A tryptophan sits on a strand of our target, a putative BYS1 domain protein from Botryosphaeriaceae, with small residues and acidic side chains nearby and loops around them. Against this patch we have a 70-residue minibinder with three helices. Every structure and outcome here is computed, with the modelled interface as the basis for judgment, and nothing has been measured.

The target: MKLIAPLAALAFVSTASAALQGKMINNCKIPVYAKTTRGGSAASAYDSREMVKVPPGGVYYAKVKTVNNAPGVCLNVQPTPDPAWKNVYQVEFAQSDTPGTSDGTASWAWYDLSTVDASPFKNRWRRLEVAGMSKACRVLECAPGRTDCEWPVPEKGEMGDCKSGKDAEIVFTLCRK

The starting binder: MDRKELERLAHRFFFFMPKFGRHPRGSTREELKEAFVEYVSKVYGSIDESEIDEAREVFDEVYDLMERSR

Predicted starting complex, target first:
């Protein structure tokens, strides 16, 4: 259908959602150490490099946002200031158009808690949620000692996906207050 | 082999598997597709020829969507 009444023309306008931002809230009584990475080609990959100490009660904001339909952002978190990041917990999130389409909406969030490298926080509360939603997305949450909210091996794990709105934010909370 | 789950694996492969999908720098589309088939084979233990074909098809669908929107 080509041009129709002004109101119907507005019905054809589609706007993309904003790129997804992510953060980690440290509710533990110990400091943790964080950095941001994003996958992709050499031209689009990102590594913040700097190890940021996140004190008890502190918040770490990812240094980059998602790129639509591209490799995701990772909040890398570890309990010690190890420059090799060998004992690293990975909070991963990405953004896409509606699954199965290239509609330009940037309307889908993908997120997981990866323990493929390590599981340094197994005995602490871990919660990953999509904040700023009018309709709830799946929360990935483990009480201390549980691992059934996580992606522990490349072949098998838990991942959330959810239609996201313009105000969506990926929020990882470590420990309970 | 559930097609919907295969699509979820493909999204994980493209979005989150830099270490598993830490493809040699400069990997071709065909190299990535075969890496994905190998990944699927590890998930299911073994897959037959029709399942390999389906994995390649799903890879191509997701790859095309990612390329189209870049």

That tryptophan is the target's W110, and the binder's first helix lays H11, F15 and F16 against it. From the same helix, R8 and R12 reach acidic groups on the target. The second helix meets the target's P154 and E155, while the third meets its N69 and the loop from G100 to S102. We compare each mutant with the incumbent, the best design so far, beginning with the starting binder.

## Mutant 1: F20→D

Following F20→D, the binder is predicted to bind about as strongly as before. Its F20, in the loop after the first helix, has no steady contact to give up. The aspartate lands near the like charge of the target's E92, and the binder's K19 now leans on E92 while its M17 leaves the target's P154. These shifts may cancel, and the incumbent stays.

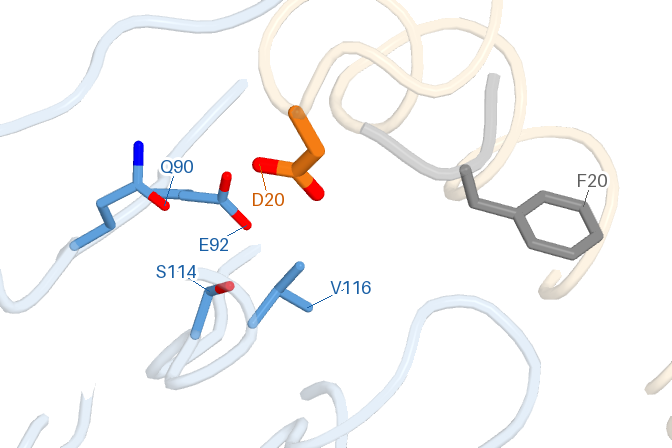
F20→D near the target's Q90, E92, S114 and V116, with the old side chain gray, the new one orange and target residues blue. Only one of the repeated predictions is pictured each time, with dashes for its possible hydrogen bonds; some don't hold up in repeat predictions, and the text doesn't count them.

## Mutant 2: F20→D + L65→V

The F20→D + L65→V variant brings no predicted gain or loss. The loop behaves just as it does with the aspartate alone. On the third helix, L65 rests against the target's G100, T101 and S102, and the shorter valine reaches only the last two. That contact with G100 appears dispensable, but we have no reason to adopt the pair.

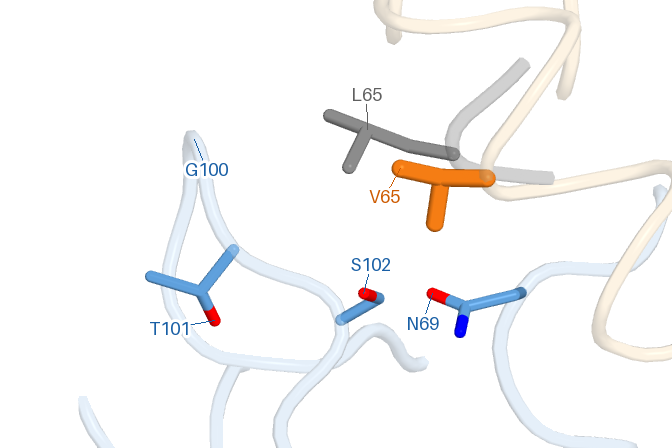
L65→V beside the target's N69, G100, T101 and S102.

## Mutant 3: K42→H

We flag K42→H as probably indistinguishable from the incumbent in modelled binding. Lysine on the second helix lies against the target's E155, and histidine does the same. You might expect a positive charge to matter beside a glutamate, but the lysine forms no salt bridge, which may be why a mostly neutral ring serves equally well. We stay with lysine.

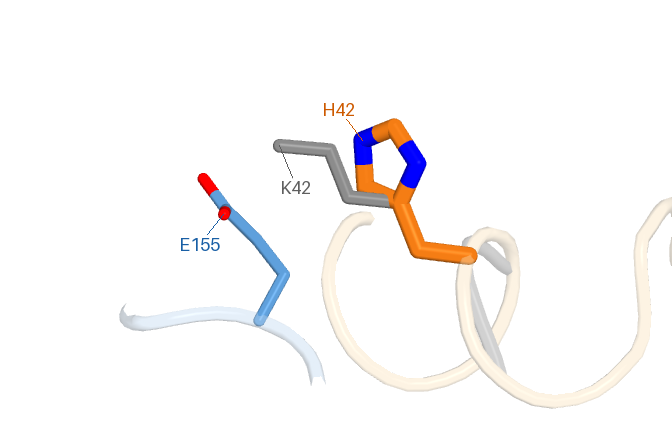
K42→H next to the target's E155.

## Mutant 4: R12→V + R68→S

With R12→V + R68→S, the binder is expected to grip the target less well. In the incumbent, R12 forms salt bridges with the target's E92 and D112 and lies along its W151 and M159, while R68 on the third helix hydrogen-bonds to the target's S102. Valine has neither the charge nor the reach of arginine, and serine is much shorter too. The mutant cannot be placed reliably, and either substitution could be responsible. Both arginines stay.

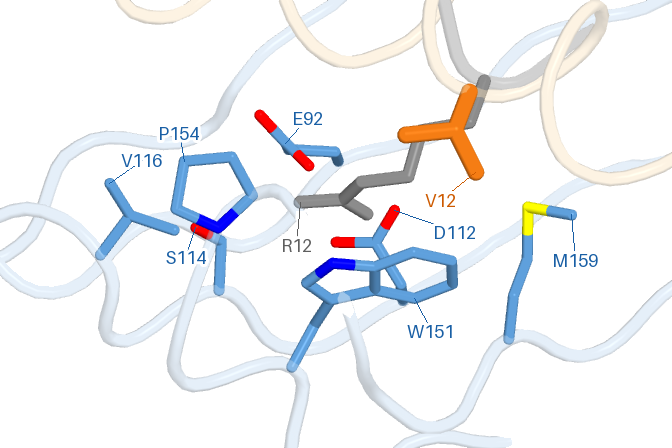
R12→V laid onto the earlier pose, among the target's E92, D112, W151 and M159.

## Mutant 5: F16→N + V43→R

According to the prediction, F16→N + V43→R makes the binder worse at holding the target. F16 nestles among the target's G72, E92, F93, A94, W110 and M159, and a small polar asparagine would probably cover that surface poorly. On the second helix, V43 touches the target's E155, where arginine might seem welcome. Without a trustworthy pose we cannot tell what either newcomer does, and we take neither.

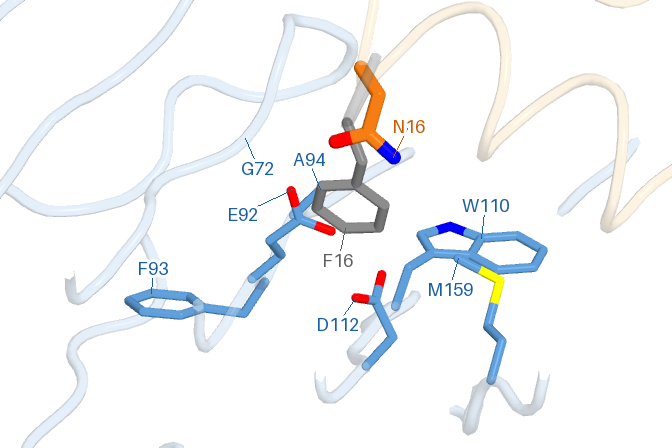
F16→N with the target's G72, E92, F93, A94, W110, D112 and M159.

## Mutant 6: H11→D + F16→M

Following H11→D + F16→M, predicted binding is far weaker. Both original rings rest on the target's W110. Methionine remains hydrophobic but lacks a flat face, and aspartate brings a negative charge to an aromatic surface. Either could cause trouble, and the modelled pose is too uncertain to separate them. The incumbent holds.

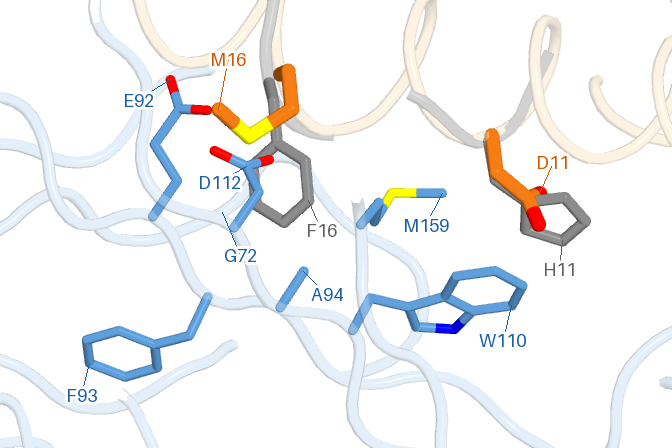
H11→D + F16→M laid onto the earlier pose, near the target's E92, F93, A94, W110 and M159.

## Mutant 7: F16→P + R25→F

The F16→P + R25→F variant is one to drop, with much poorer computed binding and no dependable pose. The binder's R25 is a loop residue with no lasting target contact. Suspicion therefore falls on proline, which removes the F16 ring and could distort the end of the first helix, although this pair does not isolate it.

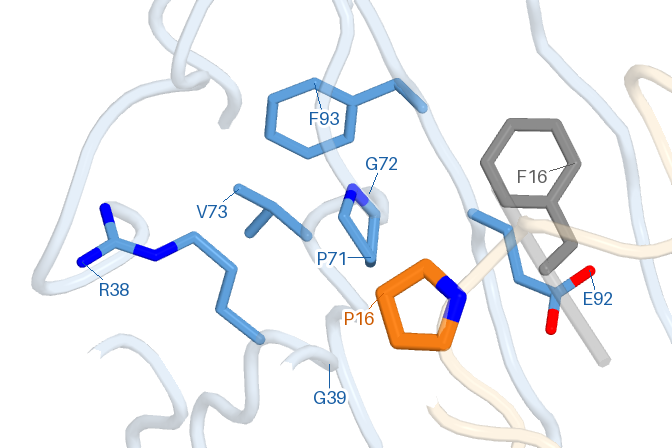
F16→P laid onto the earlier pose, near the target's P71, G72, E92 and F93.

## Mutant 8: M66→L + S69→G

We flag M66→L + S69→G as probably far tighter than the incumbent, going by the prediction. Both positions lie at the end of the third helix, facing the target's N69. Leucine packs against it as methionine did. The binder's S69 both touched and hydrogen-bonded to that asparagine, and glycine now makes a hydrogen bond through its backbone. The binder's R70 also settles against N69, while its L65 loses touch with the target's S102.

Perhaps a more compact hydrophobic side chain and a flexible glycine let the helix end fit more closely, but we cannot divide the credit. Both substitutions go forward in the new incumbent.

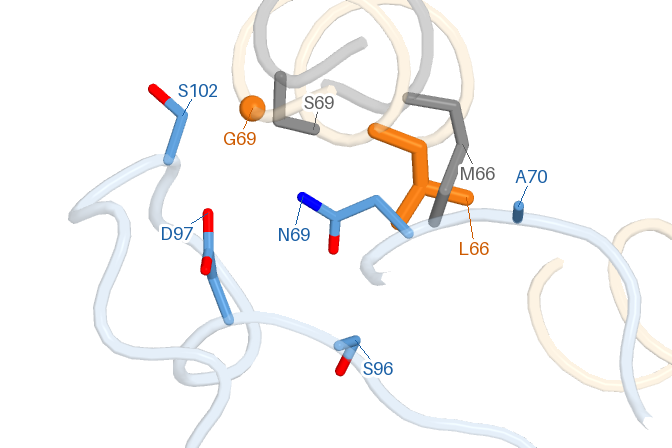
M66→L + S69→G around the target's N69, A70, S96, D97 and S102.

## Mutant 9: K19→R + Y39→F

With K19→R + Y39→F, the modelled grip is about the same. The binder's loop residue K19 only grazes the target's Q90, and arginine finds no steady partner. On the second helix, phenylalanine gives up the tyrosine's hydrogen bond to the backbone of the target's P154, but still packs there and adds the target's W151. The binder's F16 and V43 lose contact with M159 and E155, respectively. It looks like an even trade, so we keep the incumbent.

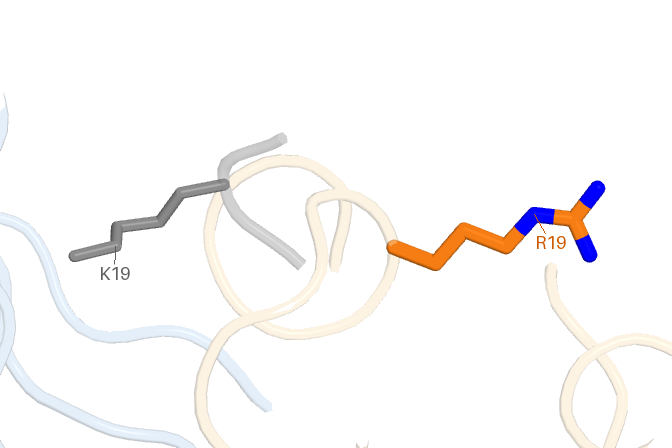
K19→R, with no target residue close enough to be drawn.

## Mutant 10: L66→E

According to the prediction, L66→E leaves the binder much worse at holding the target. Leucine lies against the target's N69, and with glutamate there is no reliable pose. A charged group is costly to shield from water, so the likely reading is that this spot needs nonpolar packing. Leucine stays.

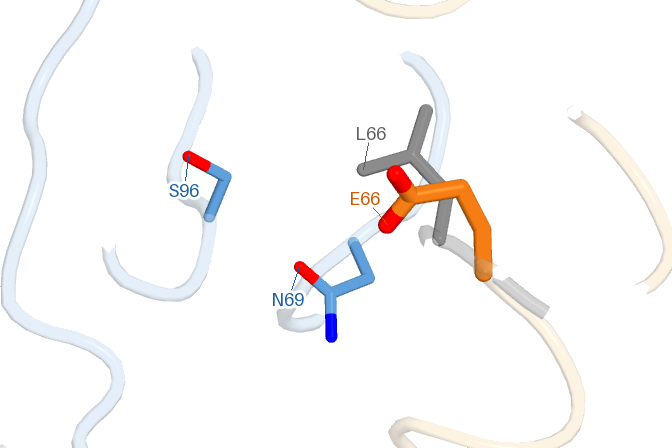
L66→E beside the target's N69 and S96.

## Mutant 11: F16→Y

Following F16→Y, the binder is predicted to bind far more weakly, and its pose becomes uncertain. Here we change F16 alone, by a single hydroxyl group. The phenylalanine is closely surrounded by target residues, including F93, A94 and W110, and there may be neither room nor a partner for that hydroxyl. Together with the earlier mutants, this suggests a pocket selective for both shape and nonpolar character. We retain phenylalanine.

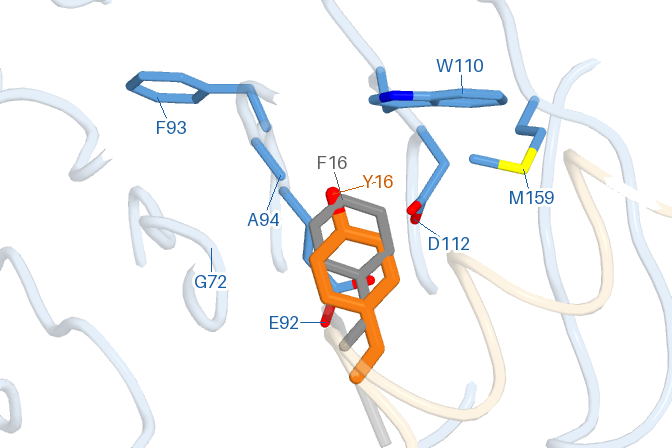
F16→Y among the target's G72, E92, F93, A94, W110, D112 and M159.

## Mutant 12: K19→H

The K19→H variant offers no computed gain and no loss. Where lysine brushes the target's Q90, histidine brushes its R38, G39, G72 and E92. One glancing arrangement replaces another, as we might expect at the rim of an interface, and the incumbent is unchanged.

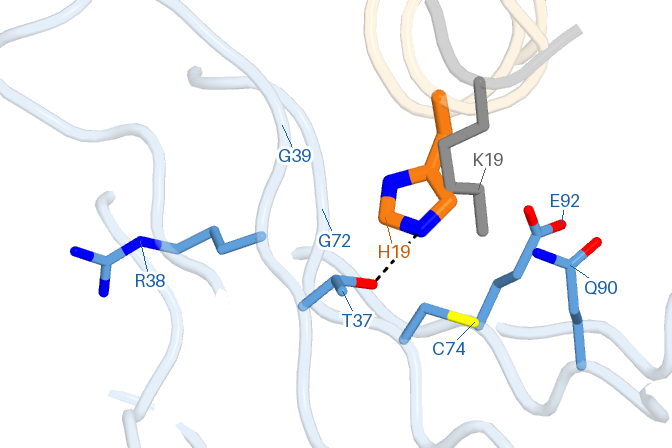
K19→H near the target's R38, G39, G72, Q90 and E92.

## Mutant 13: F15→L + F20→P

We flag F15→L + F20→P as probably looser than the incumbent in the model. Leucine keeps the backbone hydrogen bond to the target's G72 and the packing on its A94 and W110, but loses the ring's contacts with the target's N69, A70 and S96. Proline exchanges faint contacts with the target's Q90 and E92 for packing on its R38 and G39, and the binder's R68 leaves the target's S102. The reduced coverage at position 15 is a plausible cause, though proline may contribute. Neither goes forward.

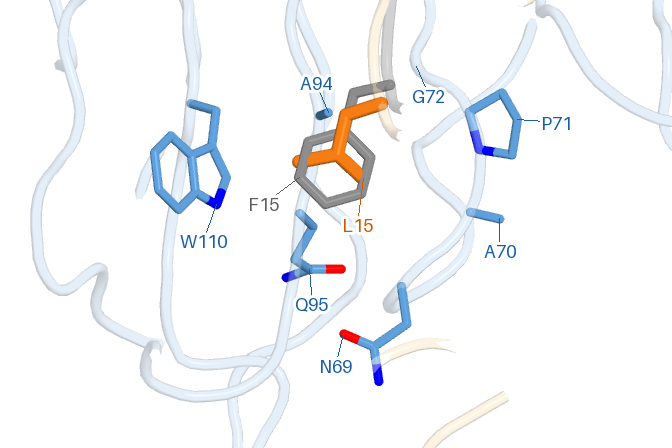
F15→L with the target's N69, A70, G72, A94 and W110.

## Mutant 14: L66→A

With L66→A, the predicted grip is far worse, and no convincing pose emerges. Alanine is uncharged and favors helices, so charge cannot be the whole story at this position. Taken with the glutamate mutant, it suggests that the binder needs hydrophobic bulk against the target's N69, perhaps also to steady its own helix. We keep leucine.

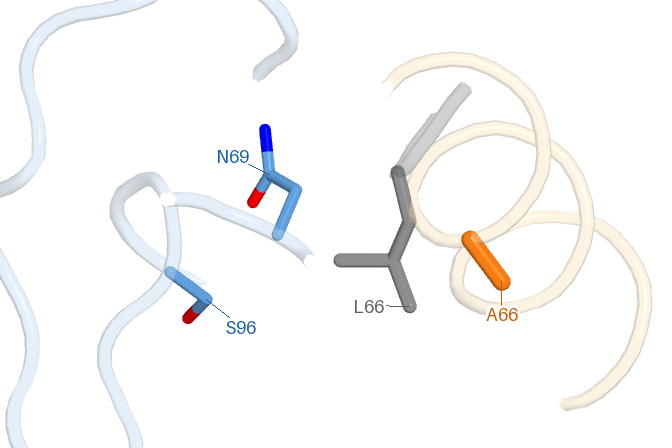
L66→A beside the target's N69 and S96.

## Mutant 15: H11→Y

According to the prediction, H11→Y makes the binder better at holding the target. Histidine packs only on the target's W110. Tyrosine preserves that contact, extends to the target's P99 and hydrogen-bonds to the backbone of its G100. The longer aromatic side chain seems to bridge strand and loop, finding a polar partner at the far end. This substitution stands alone, so it earns the credit, and the mutant becomes our incumbent.

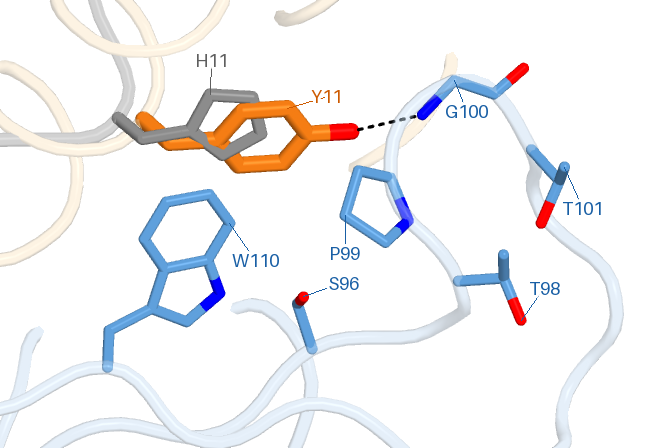
H11→Y with the target's S96, T98, P99, G100, T101 and W110.

## Mutant 16: K19→L

Following K19→L, expected binding is about as strong as before. In this incumbent, lysine touches the target's Q90 and hydrogen-bonds to it, whereas leucine makes no steady contact. The bond evidently adds little, consistent with the arginine and histidine mutants. Lysine remains.

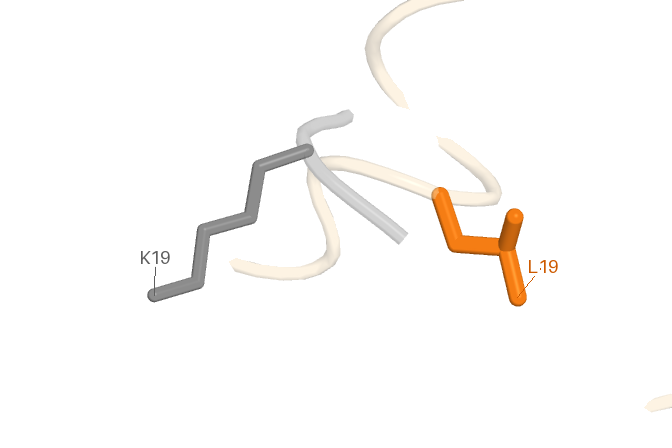
K19→L, with no target residue near enough to appear.

## Mutant 17: R12→Y + F15→Y

The R12→Y + F15→Y variant is a drop, predicted to bind far worse. R12 here lies along the target's W151 and M159, and tyrosine replaces its flexible, charged chain with a rigid ring. At F15, the added hydroxyl could crowd the target's surface around A70, A94 and S96. With no reliable pose and both substitutions together, these remain guesses, and the incumbent stands.

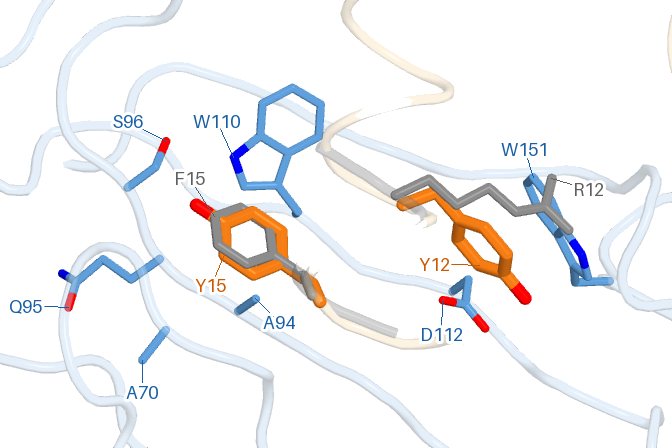
R12→Y + F15→Y near the target's A70, A94, S96, W110, D112 and W151.

## What this target wants

Our best design carries H11→Y + M66→L + S69→G. It has a confidently modelled interface and is predicted to bind far better than the starting binder.

Its sequence: MDRKELERLAYRFFFFMPKFGRHPRGSTREELKEAFVEYVSKVYGSIDESEIDEAREVFDEVYDLLERGR

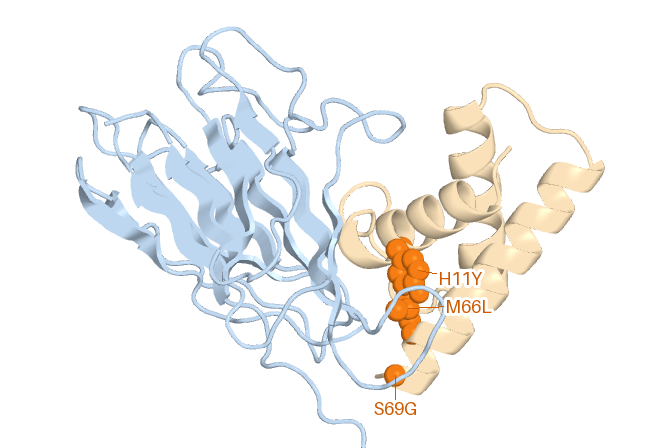
The whole final complex, with the target pale blue, the binder pale orange and side chains that differ from the start as orange spheres.

The predictions favor a cluster of aromatic rings from the first helix around the target's W110. Binder position 16 wants phenylalanine, and position 11 benefits from a tyrosine that reaches the target's P99 and G100. F15 and R12 are worth keeping, although each was changed only alongside another residue. R8 pairs with the target's D161 but is untested.

At the target's N69, the predictions favor leucine at binder position 66 together with glycine at 69. Binder positions 19, 20, 39, 42 and 65 tolerate the substitutions seen in the neutral mutants, without apparent benefit. What the models advise against most clearly is a small or acidic side chain at position 66, and even one added hydroxyl on the ring at position 16.